Side-chain swaps in a nanobody modelled against a DUF4160 domain-containing protein

Target, a DUF4160 domain-containing protein from Gemmatimonadota: MVKVQDEGAFRVYVYSPPREHQPPHVHVECTRGGEVLIRLSDQDSPPSLWQNHHMNAPDAREALRIVEKHQLRFLEEWRKLHG

Starting nanobody (VHH), the binder: EVQLQASGGGFVQPGGSLRLSCAASGSTDDISAMGWFRQAPGKEREFVSAISGFIPGLSYYADSVKGRFTISRDNSKNTVYLQMNSLRAEDTATYYCAPRTASGLSDEYDYWGQGTQVTVSS

Predicted complex (target, then binder):
């Protein structure tokens, strides 16, 4: 996995390819706890919350905002790792 | 819960312009984005444009409308606009606005409301 952003309490990662096709996404961890998977959309729509592993709602909303702010770059990083 | 009302459709000649409005009422605290979609008879609904609820000035457009349509927001009125210029016959459709909530575990927009008809004909 590659850390693509470090922002306040949040760390954003692009994971190495799995064996199966998955939509573009990032993992966001919070120092207060929890992890969310946020689906990256292409340039046609904003990102969306895909999975939430024990992150509270306020932190998940902030994670989504951070990902939206950097979505195009994260999508470029995802494509680098997934070909 | 948020409620959306789309308006501003009409008849226009090719090359003309229209401005659609999407007025929001109810709770808007949880809205991450406001989107415009359209559906022509016999076709599936397609994405047109969206504006971020989080990041001022950040907007999204389908390739088919880039350079011709502009989405904007008036926060004081909780209203999103879609300025449609250089209209073409293929823009004929019912246009819908819909919100996406920040707390949802879905990339779907949550509520579509009534649409407004746009007809581009010579």
């Amino acid at each position: 996995m590659v850390k693509v952003q470090d922002e306040g309490a949040f760390r954003v990662y692009v994971y190495s390819p799995p064996r199966e096709h998955q939509p573009p996404h990032v993992h966001v961890e919070c120092t207060r706890g929890g992890e969310v998977l946020i689906r990256l959309s292409d340039q046609d729509s904003p990102p969306s919350l895909w999975q939430n592993h024990h992150m509270n709602a306020p932190d998940a909303r902030e994670a989504l905002r951070i990902v939206e702010k950097h979505q195009l770059r994260f999508l470029e990083e995802w494509r680098k790792l997934h070909g | 819960e948020v409620q959306l009302q789309a308006s501003g459709g009409g008849f226009v000649q090719p090359g003309g312009s229209l401005r659609l409005s999407c007025a929001a009422s109810g709770s808007t605290d949880d809205i991450s984005a406001m989107g415009w979609f359209r559906q022509a008879p016999g076709k599936e609904r397609e994405f047109v444009s969206a504006i971020s609820g989080f990041i001022p000035g950040l907007s999204y457009y389908a390739d088919s409308v880039k350079g011709r349509f502009t989405i904007s927001r008036d926060n004081s009125k909780n209203t999103v606009y879609l300025q449609m210029n250089s209209l073409r016959a293929e823009d004929t459709a019912t246009y819908y606005c819909a919100p996406r909530t920040a707390s949802g575990l879905s990339d779907e927009y949550d509520y579509w409301g009534q649409g407004t008809q746009v007809t581009v004909s010579s």

The target site comprises a loop from D44 to P47, a strand from S48 to N52, and a helical face including A57, A60, R61, L64, R65, E68, K69 and Q71. All structures and binding outcomes here come from computation, and none from experiment. Numbering runs sequentially along each chain, without an antibody scheme.

At the start, binder F54, I55, L58 and A102 lie against the target helix, A33, F47 and Y60 against the loop, and L105 against the strand. Binder S52 and Y60 hydrogen-bond to target E68, while binder D30 and D107 form salt bridges with target R61 and R39, respectively. Each variant is made from, and compared with, the parent sequence, meaning the best design so far. All swaps are in the binder.

S32D, in CDR1, is expected to give a weaker binder. The serine only grazes target L64 and E68, and with aspartate the complex cannot be modelled reliably. A carboxylate between a leucine and a glutamate would plausibly suffer both poor solvation and charge repulsion.

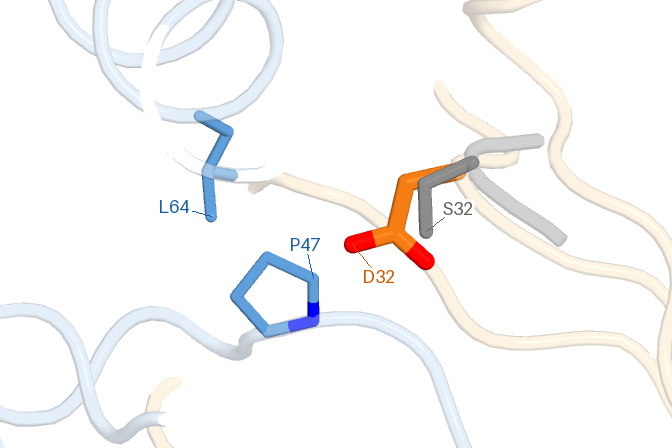
S32D near target P47 and L64, with the old side chain in gray, the new one in orange and target residues in blue. Throughout, dashed lines are the polar contacts of just the one model drawn; the text follows the consensus of the predictions, so the two can differ.

A50M/S52Y, in CDR2, is expected to be a much weaker binder and has no dependable docked structure. In the parent sequence, A50 just reaches target P46 and S52 hydrogen-bonds to target E68. Both replacements are much larger, so crowding or loss of that bond could be responsible.

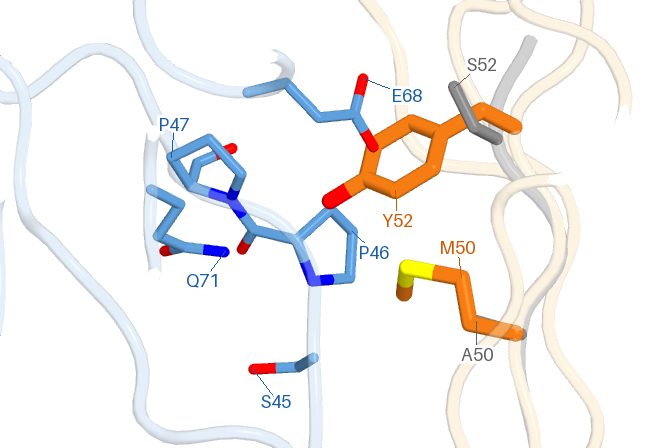
A50M/S52Y laid onto the earlier pose, with target S45, P46, P47, E68 and Q71.

For A33M/L105D, the expectation is also a far weaker binder, with an uncertain placement. A33 in CDR1 rests against target P46, and L105 in CDR3 against target L49 and Q51. Methionine may not fit beside the proline, and aspartate puts a charge where a hydrophobic side chain covered the strand.

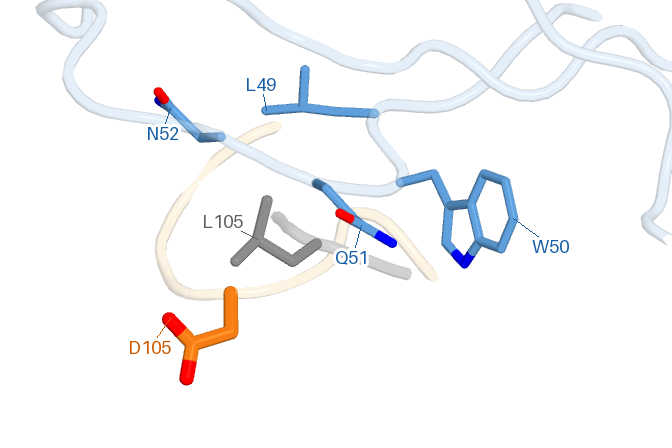
L105D laid onto the earlier pose, with target L49, W50, Q51 and N52.

S106L, in CDR3, is expected to bind about as well as the parent sequence, which is retained. The serine brushes target S48 and L49, whereas the leucine finds no lasting partner. The salt bridge from binder D107 to target R39 also disappears, which suggests that it contributes little.

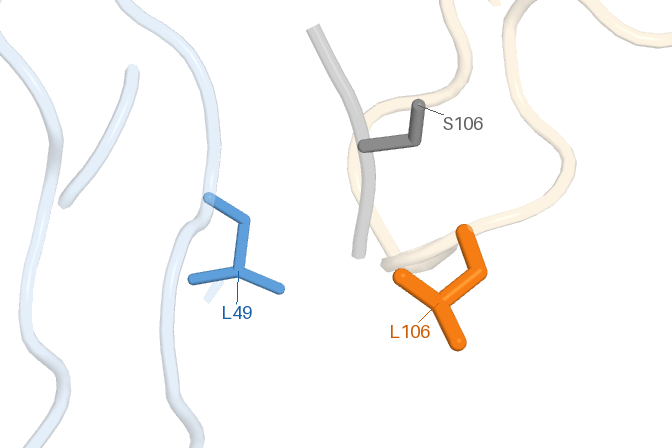
S106L beside target L49.

D30S/S52I is expected to make a much weaker binder. It removes both the salt bridge from CDR1 to target R61 and the hydroxyl that bonds to target E68, and no trustworthy complex emerges. Both variants that replace binder S52 fare badly, consistent with a need for a small hydrogen-bond donor, although neither isolates that position.

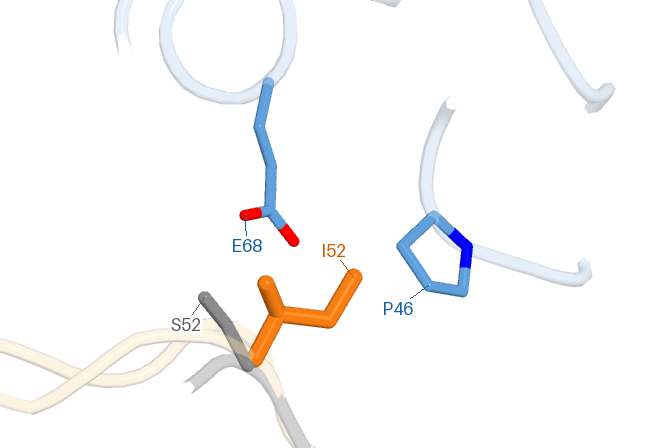
S52I laid onto the earlier pose, with target P46 and E68.

G53L/S106G is expected to be a stronger binder and becomes the parent sequence. Position 53, in CDR2, makes no persistent contact as either glycine or leucine. G106, however, forms a main-chain hydrogen bond with the backbone of target L49, and binder A50 settles against target P46. The flexibility of glycine may let CDR3 approach the strand, though the gain belongs to the two swaps together.

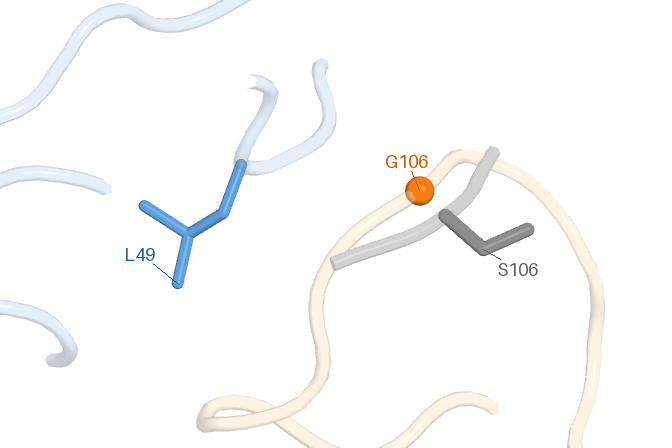
S106G beside target L49.

With A102Q/Y109F, both in CDR3, a far weaker binder is expected, and the docking becomes unreliable. A102 lies against target R61, while Y109 has no regular contact with the target. Glutamine may be awkward so near the helix, but an effect of the lost tyrosine hydroxyl on CDR3 shape cannot be excluded.

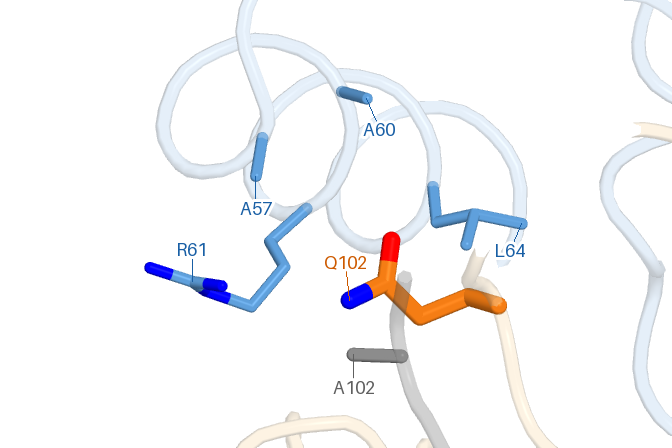
A102Q with target A57, A60, R61 and L64.

I31V/F54S is likewise expected to be a much weaker binder, with no well-defined complex. I31, in CDR1, has no stable target contact, but F54, in CDR2, covers target R61, L64 and R65. Serine cannot shield the leucine and the aliphatic stems of the arginines, making it the likelier cause.

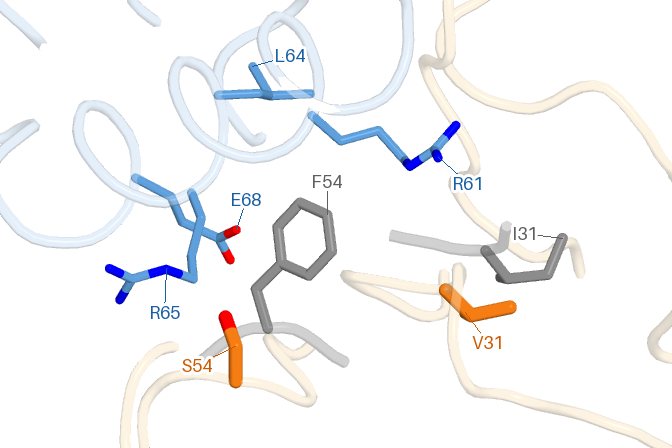
I31V/F54S with target R61, L64, R65 and E68.

R100V/G104W, in CDR3, gives what is expected to be a far weaker binder, and its position on the target is unresolved. R100 hydrogen-bonds to the backbone of target P46 and P47, and G104 lightly touches target L49. Valine may be too short to reach the loop, or tryptophan too bulky beside the strand.

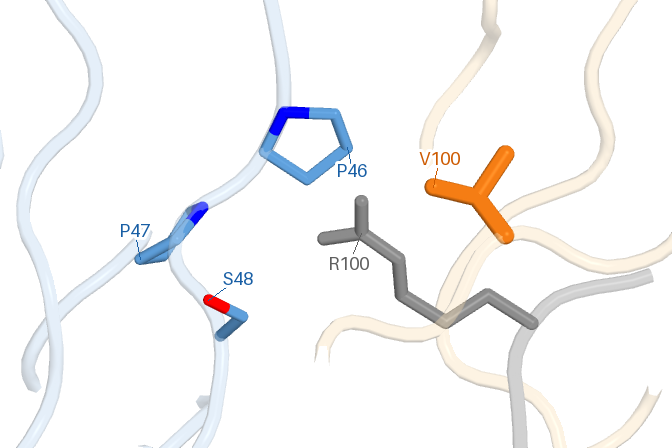
R100V laid onto the earlier pose, with target P46, P47 and S48.

A much weaker binder is also expected from A33P/D107N, which cannot be docked with confidence. A33 now only skims target P46, and D107 pairs with target R39. Because S106L loses that salt bridge at no evident cost, distortion of the CDR1 backbone by proline is a reasonable, though unproven, explanation.

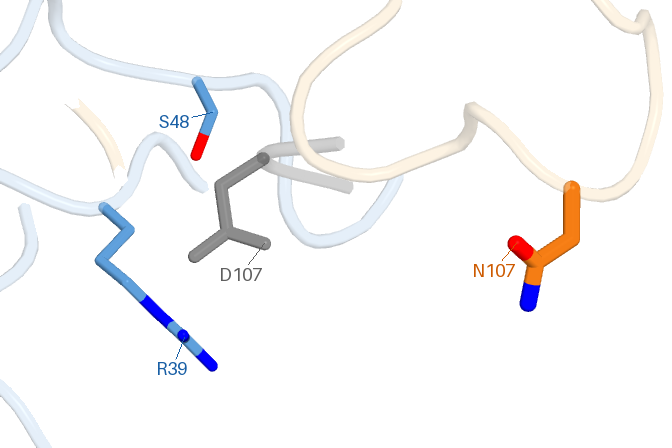
D107N laid onto the earlier pose, with target R39 and S48.

A33V/A102F is expected to be a weaker binder. Valine meets target P46 more fully than alanine does, and phenylalanine adds target A57 to the existing contact with R61. Binder A50, however, loses its hold on target P46. The extra bulk may displace the binder enough to outweigh the new contacts.

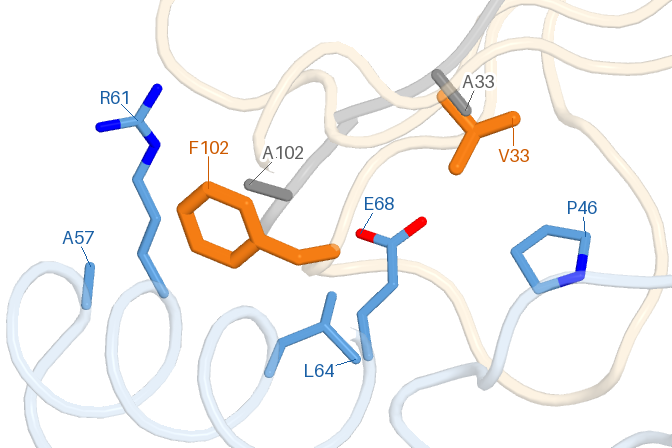
A33V/A102F with target P46, A57, R61, L64 and E68.

S32Y/F54L is expected to yield a stronger binder, and both swaps enter the parent sequence. Where serine scarcely reaches target L64, tyrosine lies against target S48 and L64 and hydrogen-bonds to the backbone of L49. Leucine keeps the contacts of F54 with target R61, L64 and R65 and adds a hydrogen bond from its backbone to R65. The tyrosine appears to bridge helix and strand, but the two contributions cannot be separated.

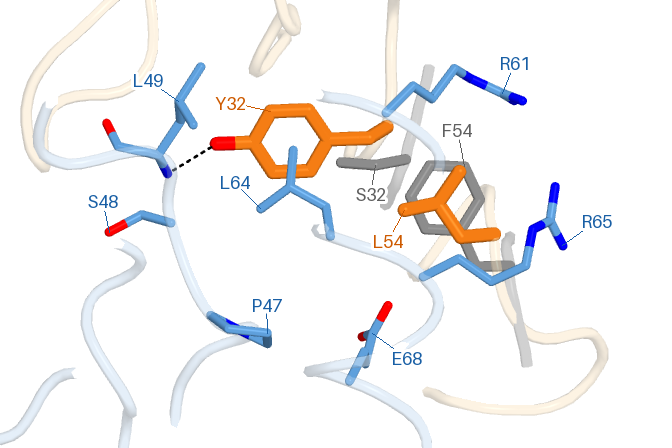
S32Y/F54L with target P47, S48, L49, R61, L64, R65 and E68.

L54I is expected to be a weaker binder. Isoleucine touches the same target R61, L64 and R65 but lacks the backbone hydrogen bond to R65. Binder L53 gains a backbone bond to target R61 and binder I55 reaches target R65, so the contacts alone do not explain the decline. Branching at the beta carbon may shift CDR2 unfavorably.

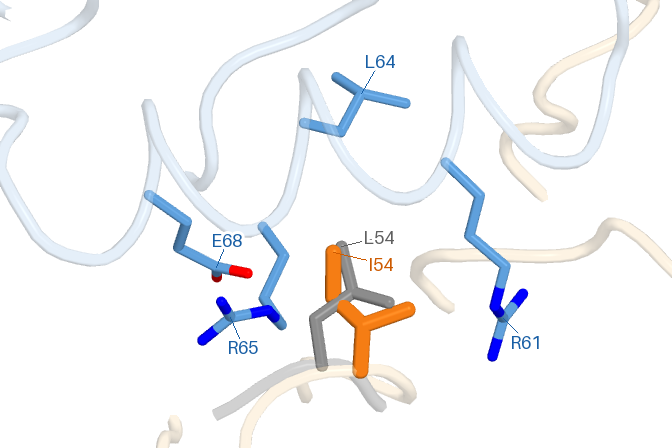
L54I with target R61, L64, R65 and E68.

For I55R/G106M, a much weaker binder is expected. Arginine in CDR2 still lies against target E68 and K69, but brings a positive charge near the lysine. Methionine merely grazes target L49 and W50, without the backbone bond that glycine makes, and binder L54 loses contact with target R61. Either swap could account for the drop.

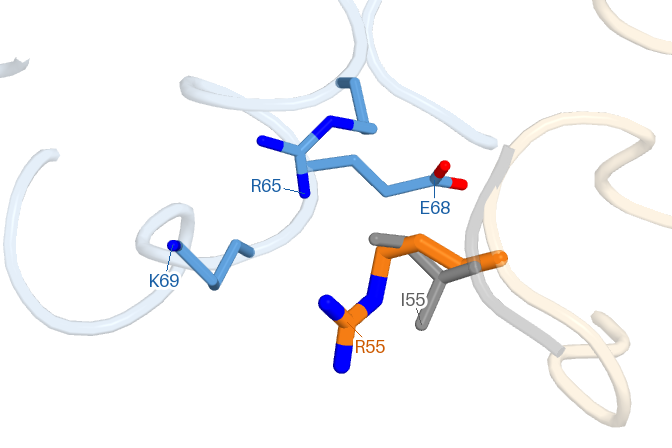
I55R with target R65, E68 and K69.

Y32F is expected to produce a weaker binder. The ring still meets target L64, but the contact with target S48 and the hydrogen bond to the L49 backbone are gone. A new bond from the binder D29 backbone to target R61 does not compensate. Since only a hydroxyl is removed, this variant supports a role for the polar tip of Y32.

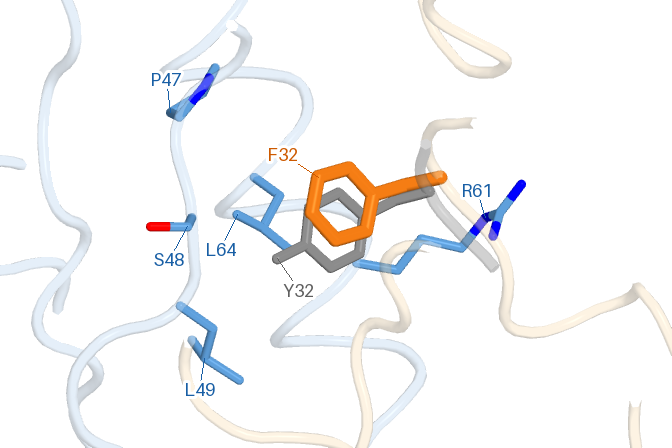
Y32F with target P47, S48, L49, R61 and L64.

R100Y is expected to be a stronger binder and is carried forward. Arginine in the parent sequence hydrogen-bonds to the backbone of target P46 and touches target S48, whereas tyrosine rests against P46, a typical aromatic and proline pairing. Binder Y32 shifts its hydrogen bond from the target L49 backbone to that of P47, and exchanges contact with target S48 for E68. Binder D29 gains a backbone bond to target R61, while binder L54 leaves target L64. The benefit may come from the ring itself or from this rearrangement.

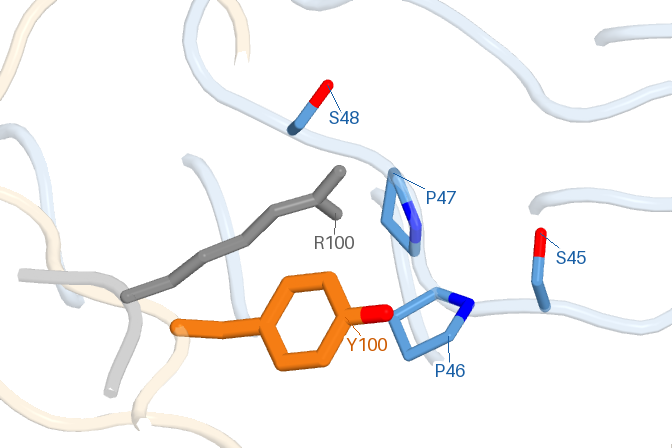
R100Y with target S45, P46, P47 and S48.

The best design overall carries S32Y/G53L/F54L/R100Y/S106G. It is expected to be a far stronger binder than the starting nanobody, and its interface is predicted with confidence.

Final sequence: EVQLQASGGGFVQPGGSLRLSCAASGSTDDIYAMGWFRQAPGKEREFVSAISLLIPGLSYYADSVKGRFTISRDNSKNTVYLQMNSLRAEDTATYYCAPYTASGLGDEYDYWGQGTQVTVSS

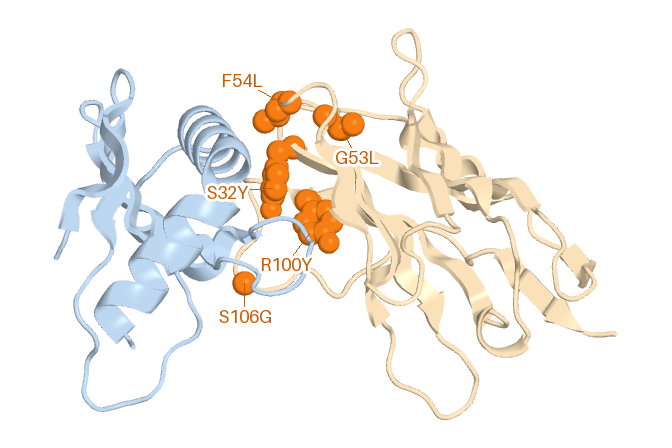
The final complex, with the target in pale blue, the binder in pale orange and side chains that differ from the start as orange spheres.

Against this target, the predictions favor nonpolar cover for both loop and helix, supported by hydrogen bonds. Target P46 is surrounded by binder F47, A50, Y60 and Y100. Along the helix, binder L54, I55 and L58 cover target R61, R65, E68 and K69, with leucine preferred to isoleucine at binder position 54. Binder position 32 favors tyrosine, whose ring meets target L64 and whose hydroxyl can reach the target backbone. Target E68 accepts hydrogen bonds from binder S52 and Y60. At the edges, binder Y61 and K66 engage target D44, and binder L105 covers target Q51 and N52. Glycine at binder position 106 accompanies a gain, although its bond to the strand is absent from the final model, as are the original salt bridges.

The predictions disfavor aspartate or phenylalanine at binder position 32. On the less certain evidence of paired swaps, they also argue against enlarging binder positions 33, 50, 52, 102 and 104, or putting polar or charged side chains at binder positions 54, 55 and 105.